The target is a bacterial ABM domain-containing protein: MAVFAVFTGKGFTKQMYEALRVEVKWETRLAPGGLFHVCGFDAAGDLHVADVWESEEQMNAFVGTRLVPAFQKLGIPMPEVSVFPAHNVNVYPGASRFALK

The starting nanobody, numbered sequentially along its chain: QVQLQESGGGLVQAGGSLRLSCAASGRTSRSYPIGWFRQAPGKEREFVATIKGLKGTTYYTDSVKGRFTISRDNAKNTVYLQMNSLKPDDTAVYYCAAMQPWYEDIEDPSLYQYWGQGTQVTVSS

This is the structural model for those sequences.
């Protein structure tokens, strides 16, 4: 069952996100089950991520085995997460420009 | 932030039943493992039961299997512990706790980041 996940990171800055991105390399060593990822920052500068995954189990495996060690190594605060069944998922043709190779 | 509030504790005679409630508030999701630990005087906090994941998989310590049932009501953001056939050895403060969904060791209290204040259960002989 596909899932929709929202991560929120108080004190999780753009600089921390970029350090994590470099350390984990999820854009070249793709996470099994990853379908969609978008990251933004609110007016306070805190991180918000929306993800879609093929399963809750695959998301938790990626977070637990690849992200958590990187959080610890880099001193990045652990975000909170909310996970929901993906009731409906659509990919509009324009999104193809964001596809990872 | 997750906030947890227990209720339903009390005094009951051996063989009786109680139902504990754990109301969750804040940034919660049914993916968070939410469970119960208990602590008798002079003893370490021990695992009782946890419900985990969108599927609602349940886990119990051996001494409560067949007597206790953990369940949840997602509309109310509440987890319940139905305790039947209570014994004096079940006397303890019962704590509701929640952990991040990516941890696997559901019996380890050090992995539970959020805790309630506890509710006393006393089973008289």
């Amino acid at each position: 069952m596909a899932v929709f996940a929202v991560f929120t990171g108080k004190g999780f800055t753009k600089q921390m996100y970029e350090a994590l991105r470099v350390e984990v390399k999820w854009e070249t060593r793709l996470a099994p089950g990853g379908l969609f990822h978008v990251c933004g920052f609110d007016a306070a500068g805190d991180l918000h991520v929306a993800d879609v995954w093929e399963s809750e189990e695959q998301m938790n495996a990626f977070v637990g085995t690849r992200l958590v060690p990187a959080f610890q190594k880099l001193g990045i605060p652990m975000p909170e997460v909310s996970v929901f069944p993906a009731h409906n998922v659509n990919v509009y043709p324009g999104a193809s420009r964001f596809a990872l190779k | 932030q997750v906030q947890l509030q227990e209720s339903g504790g009390g005094l009951v005679q051996a063989g009786g039943s109680l139902r504990l409630s754990c109301a969750a508030s804040g940034r919660t999701s049914r993916s968070y493992p939410i469970g119960w630990f208990r602590q008798a005087p002079g003893k370490e906090r021990e695992f009782v039961a946890t419900i985990k994941g969108l599927k609602g998989t349940t886990y119990y310590t051996d001494s409560v299997k067949g007597r206790f049932t953990i369940s949840r009501d997602n509309a109310k953001n509440t987890v319940y512990l139905q305790m039947n056939s209570l014994k004096p050895d079940d006397t303890a403060v019962y704590y509701c706790a929640a952990m991040q969904p990516w941890y696997e060791d559901i019996e380890d209290p050090s992995l539970y980041q959020y805790w309630g204040q506890g509710t006393q259960v006393t089973v008289s002989s």

Every structure and outcome here was computed rather than measured, so effects on binding are at best reasonable guesses.

## Variant 1: positions 31, 32 and 101

With methionine in place of the binder's Ser31, threonine in place of Tyr32 and valine in place of Pro101, the design ranked lower. Ser31 had rested against target Val83, while Tyr32 and Pro101 met Val81 on the same strand, Tyr32 also hydrogen-bonding to its backbone. The variant could not be placed reliably, so its contacts are unknown.

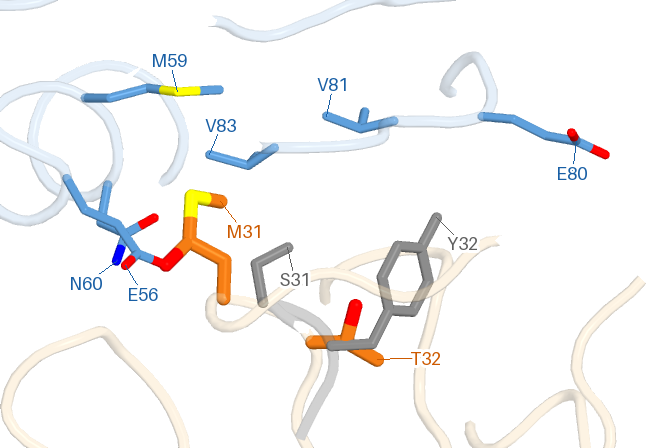
Met31 and Thr32 near target Val81 and Val83, with old side chains gray, new ones orange and target residues blue. Dashes in these pictures mark polar contacts in a single prediction; the description keeps to bonds found in a majority of the models.

## Variant 2: positions 27, 30 and 106

Histidines in place of Arg27 and Arg30, with valine in place of Ile106, increased predicted affinity, and this became the current lead. In CDR1, Arg27's hydrogen bond to target Thr8 gave way to one from His27 to Ser82. Arg30 had only grazed Pro85; His30 and both residues at 106 lacked steady contacts. The shorter histidine may suit the strand, but its contribution was not isolated.

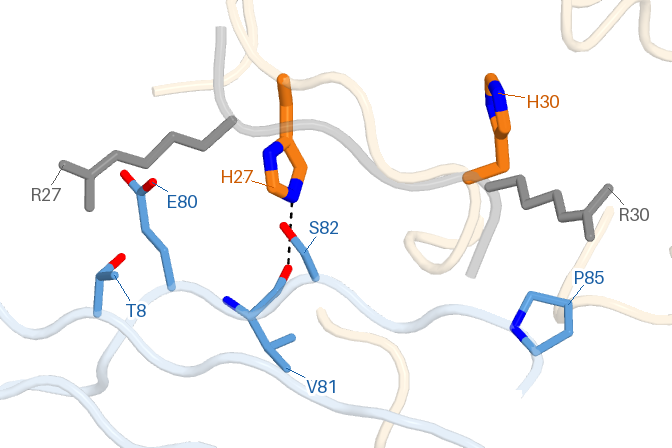
His27 and His30 with target Thr8, Ser82 and Pro85.

## Variant 3: position 54

Tyrosine in place of Leu54 made the modelled interaction much weaker. This CDR2 leucine had nestled among target Glu56, Val83 and Pro85, its backbone hydrogen-bonded to Glu56. No dependable pose emerged, perhaps because the ring was too bulky.

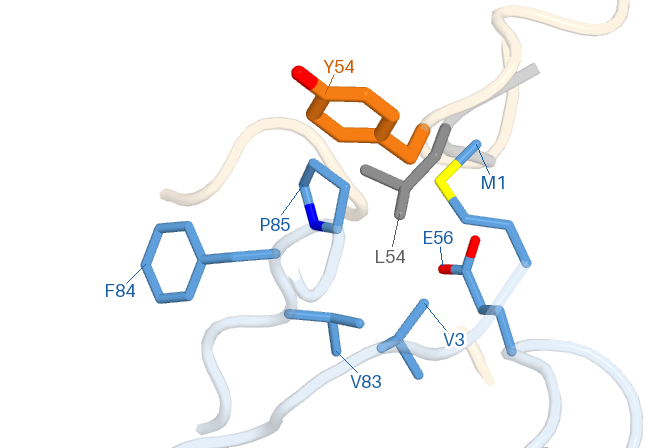
Tyr54 near target Glu56, Val83 and Pro85.

## Variant 4: positions 32, 55 and 101

Isoleucine in place of Tyr32, histidine in place of Lys55 and phenylalanine in place of Pro101 ranked far lower, with an uncertain pose. Lys55 had only brushed target Glu57. Tyr32 and Pro101 both leaned on Val81, and the proline's backbone bonded to Asn60, making those two replacements the likelier causes.

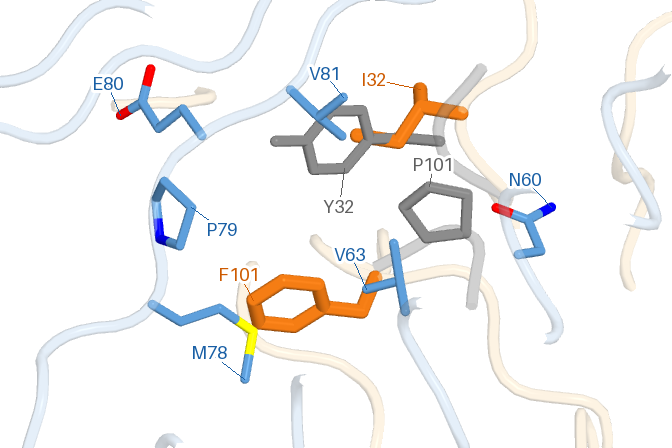
Phe101 and Ile32, overlaid on the lead's pose, near target Asn60 and Val81.

## Variant 5: positions 27, 54 and 103

Aspartate in place of His27, asparagine in place of Leu54 and leucine in place of Tyr103 were expected to hurt greatly. His27 had bonded to target Ser82, and Tyr103 had skimmed Met78. Asparagine may be too polar for Leu54's spot beside Val83 and Pro85, though without a trustworthy pose the cause stayed open.

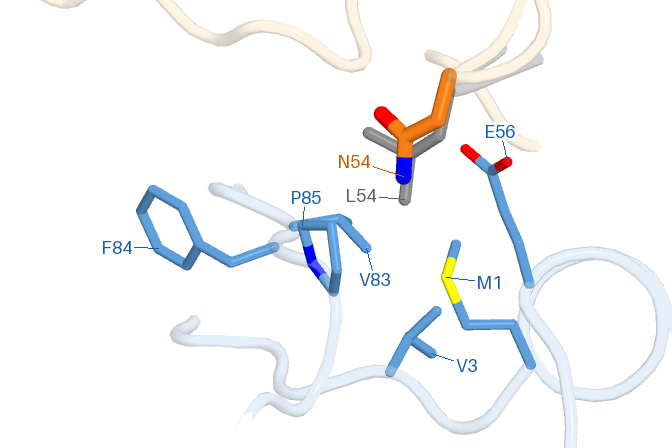
Asn54, overlaid on the lead's pose, near target Glu56, Val83 and Pro85.

## Variant 6: position 100

Tyrosine in place of Gln100 was far superior by the score and became the current lead. Like the glutamine, this CDR3 tyrosine lay against target Met78, but it added a hydrogen bond to Glu80. Its ring probably suited the greasy methionine while its hydroxyl reached the acid. Elsewhere, Tyr32 bonded to Glu80, Ser31 met Ser82 and Trp102 reached Phe7, although Gln1 lost its backbone bond to Glu80.

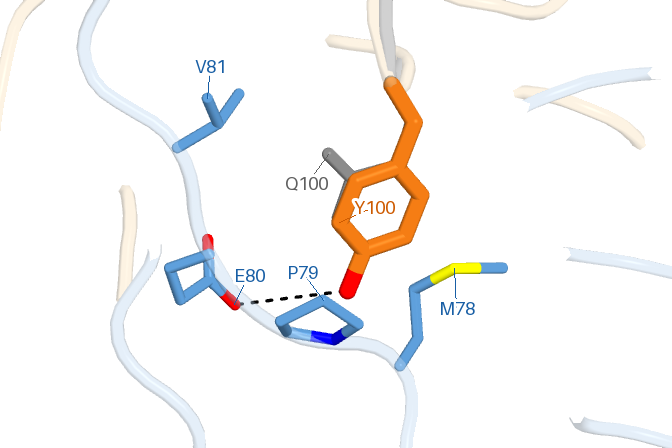
Tyr100 with target Met78 and Glu80.

## Variant 7: positions 32 and 114

Predicted affinity decreased with glycine in place of Tyr32 and proline in place of Tyr114. Both tyrosines had hydrogen-bonded to target Glu80, and Tyr32 had also held Val81; neither new residue made steady contact. Ser31 lost Ser82 too, and Leu54's added contacts with Val3 and Phe84 apparently did not compensate.

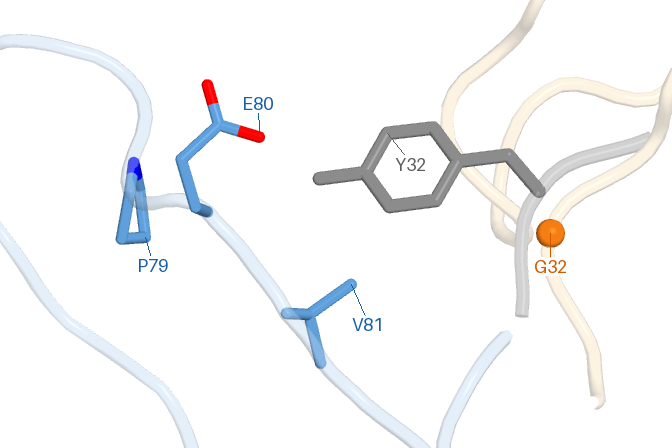
Gly32 near target Glu80 and Val81.

## Variant 8: positions 54 and 114

Phenylalanines in place of Leu54 and Tyr114 ranked much lower. Phe54 kept the leucine's neighbours and added target Val3 and Phe84, but lost the backbone bond to Glu56. Lacking a hydroxyl, Phe114 could not bond to Glu80, and Tyr32 let go of that acid as Gln1 regained it. The lost hydrogen bonds may have outweighed the broader hydrophobic contact.

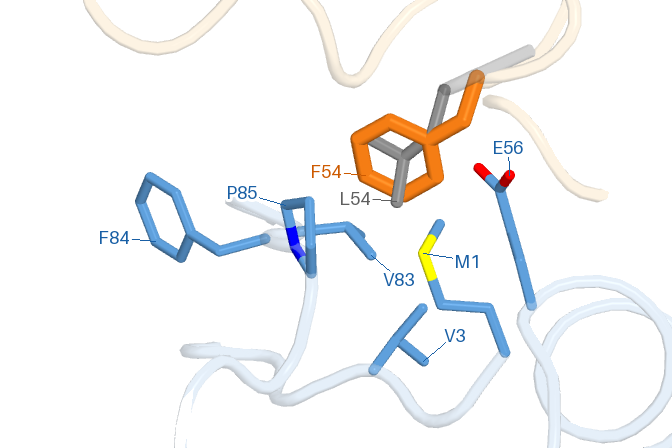
Phe54 among target Val3, Glu56, Val83, Phe84 and Pro85.

## Variant 9: positions 28, 54 and 100

The modelled interaction weakened sharply with isoleucine in place of Thr28, aspartate in place of Leu54 and tryptophan in place of Tyr100. Thr28 had only glanced off target Val81 and Ser82. The pose was unreliable, but aspartate would bring a like charge close to Glu56, and tryptophan lacks the hydroxyl Tyr100 offered Glu80.

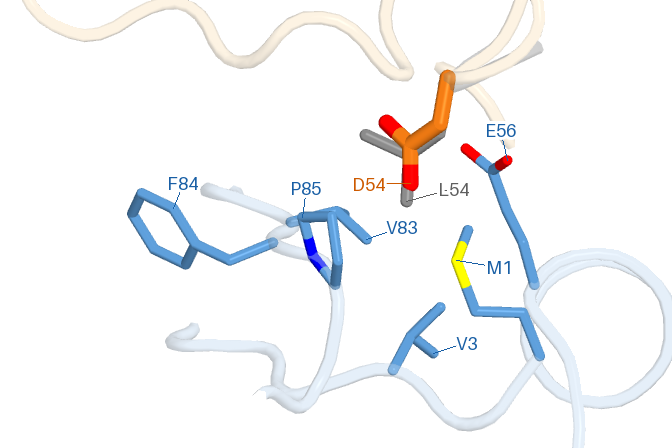
Asp54, overlaid on the lead's pose, near target Glu56 and Val83.

## Variant 10: position 31

Arginine in place of Ser31 was far inferior by the score and left the pose in doubt. The serine had touched target Ser82 and hydrogen-bonded to the backbone of Val83. So close to the strand, a long charged side chain probably had no room.

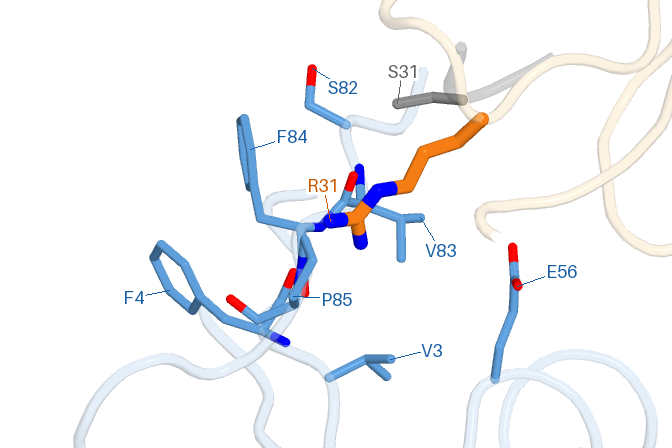
Arg31, overlaid on the lead's pose, near target Ser82 and Val83.

## Variant 11: positions 31 and 100

Leucine in place of Ser31 and histidine in place of Tyr100 greatly decreased predicted affinity, and no clear binding arrangement emerged. Leucine's side chain cannot hydrogen-bond to target Val83, and histidine may be too short to span Met78 and Glu80. Either could have been responsible.

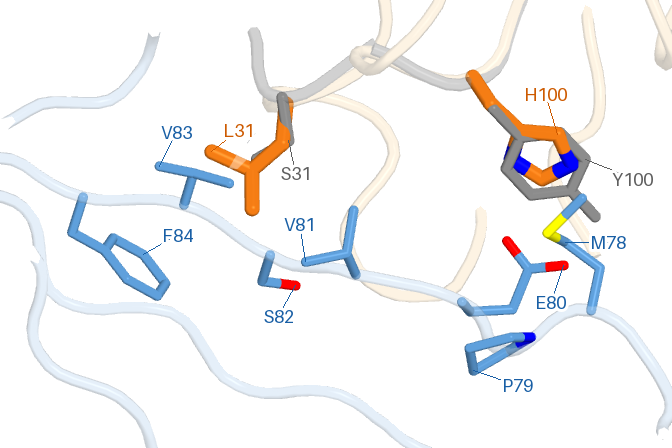
Leu31 and His100, overlaid on the lead's pose, near target Met78, Glu80, Ser82 and Val83.

## Variant 12: positions 32 and 103

With isoleucine in place of Tyr32 and valine in place of Tyr103, the design ranked far lower. Ile32 kept none of the tyrosine's contacts with target Glu80 and Val81, and Val103 lost a light touch on Val68 and Met78. CDR1 seemed to slip: Ser29 took over Ser31's contacts with Ser82 and Val83, and His27 bonded to Ser82. Trp102 also lost Phe7.

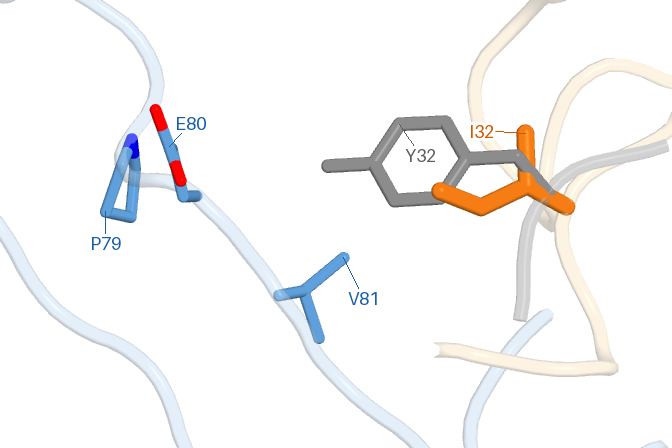
Ile32 near target Glu80 and Val81.

## Variant 13: positions 28, 32 and 101

Tryptophan in place of Thr28, phenylalanine in place of Tyr32 and serine in place of Pro101 were expected to hurt badly. Together they added bulk near target Ser82, removed a hydroxyl beside Glu80 and Val81, and took away the proline ring that met Val81. With no settled pose, these effects could not be separated.

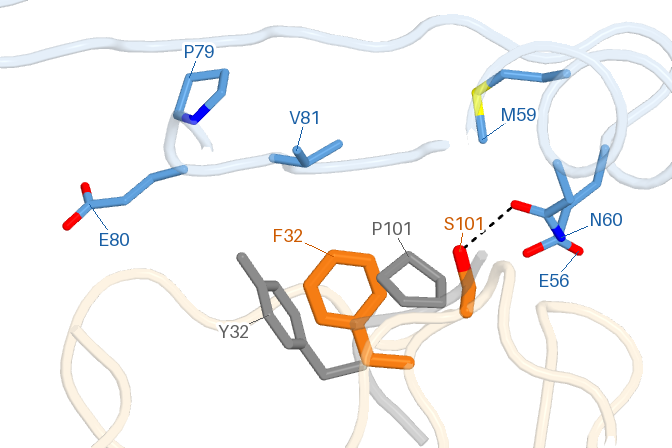
Phe32 and Ser101 near target Asn60, Glu80 and Val81.

## Variant 14: positions 29 and 33

Alanines in place of Ser29 and Pro33 strengthened the modelled interaction, and this became the current lead. Neither position touched the target steadily before or after, so the effect was presumably indirect, perhaps through the shape of CDR1. His27 settled against target Ser82 and Phe84, and Gln1's backbone bonded to Glu80, while Tyr32 lost Glu80 and Leu54 lost Met1.

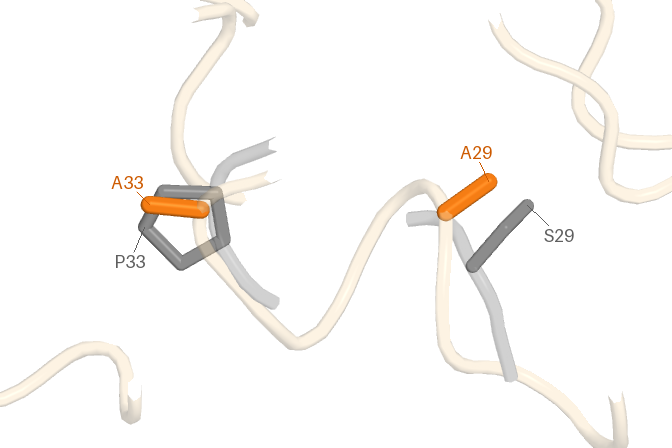
Ala29 and Ala33, with no target residue close enough to draw.

## Variant 15: position 101

Serine in place of Pro101 ranked far lower. The proline had contacted target Val81 and made a backbone bond to Asn60, whereas serine only brushed Asn60. His27 lost Ser82 and Phe84, and Ser31 lost Ser82, though Ser31 gained a bond to Val81's backbone and Trp102 reached Val68. Proline's rigid ring probably both filled space and braced CDR3.

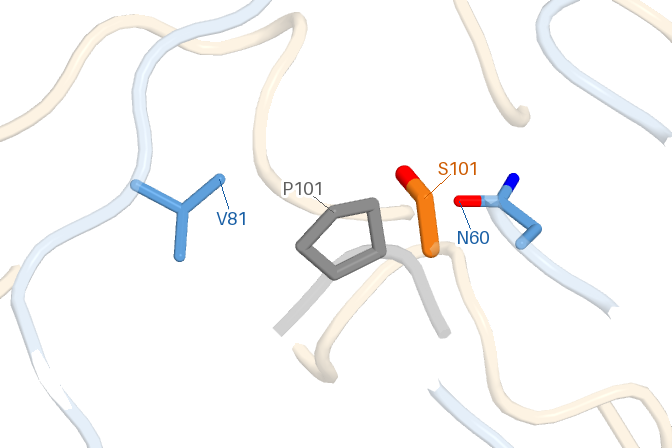
Ser101 near target Asn60 and Val81.

## Variant 16: position 31

Predicted affinity dropped steeply with asparagine in place of Ser31. Asparagine kept the contact with target Ser82 and the bond to Val83's backbone, but no longer nestled against Val83. Tyr32 lost its bond to Val81 and His27 left Ser82 and Phe84, while Trp102 gained Val68. Even this modest added bulk seemed to dislodge neighbouring residues.

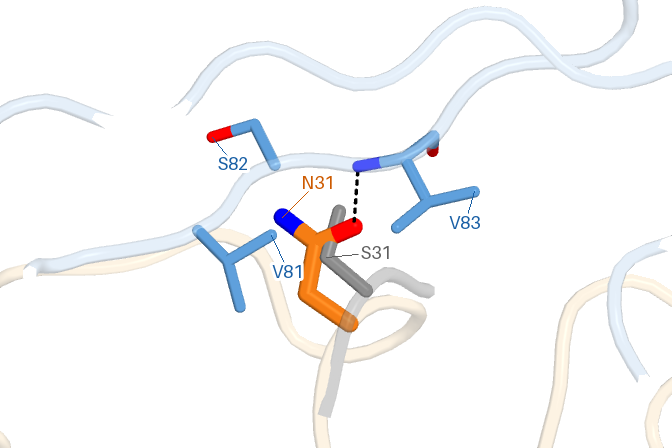
Asn31 with target Val81, Ser82 and Val83.

## What the predictions favor

Variant 14 was the best design overall, ranking far above the start with a confidently predicted interface. It carried His27, Ala29, His30, Ala33, Tyr100 and Val106: QVQLQESGGGLVQAGGSLRLSCAASGHTAHSYAIGWFRQAPGKEREFVATIKGLKGTTYYTDSVKGRFTISRDNAKNTVYLQMNSLKPDDTAVYYCAAMYPWYEDVEDPSLYQYWGQGTQVTVSS

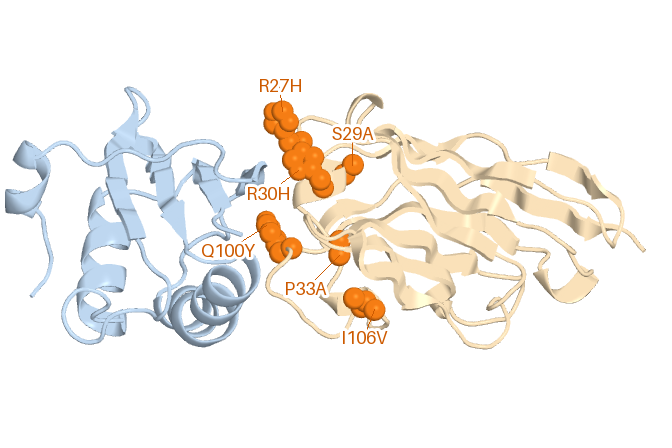
The final complex, with the target pale blue, the binder pale orange and side chains that differ from the start as orange spheres.

The predictions favor a binder fitted closely along the target's strand from Glu80 to Pro85. That called for a small serine at binder position 31 and tyrosine at 32, hydrogen-bonding to the backbones of Val83 and Val81, with His27 and His30 against Phe84. Leucine at 54 covered Val83 and Pro85 while its backbone bonded to Glu56, and Lys55 paired with Glu57.

In CDR3, the clearest single gain was tyrosine at 100, against target Met78, although its bond to Glu80 was not evident in the final model. Proline was preferred at 101, beside Asn60 and Val81. Trp102, never varied, bridged Phe7, Met78, Val81 and the helix bearing Asn60 and Val63.

The predictions argue against larger side chains at binder position 31, aromatic or polar ones at 54, and giving up Tyr32, Pro101 or the hydroxyl of Tyr114. Only positions 31, 54 and 101 among these were tested alone, so the rest is less certain.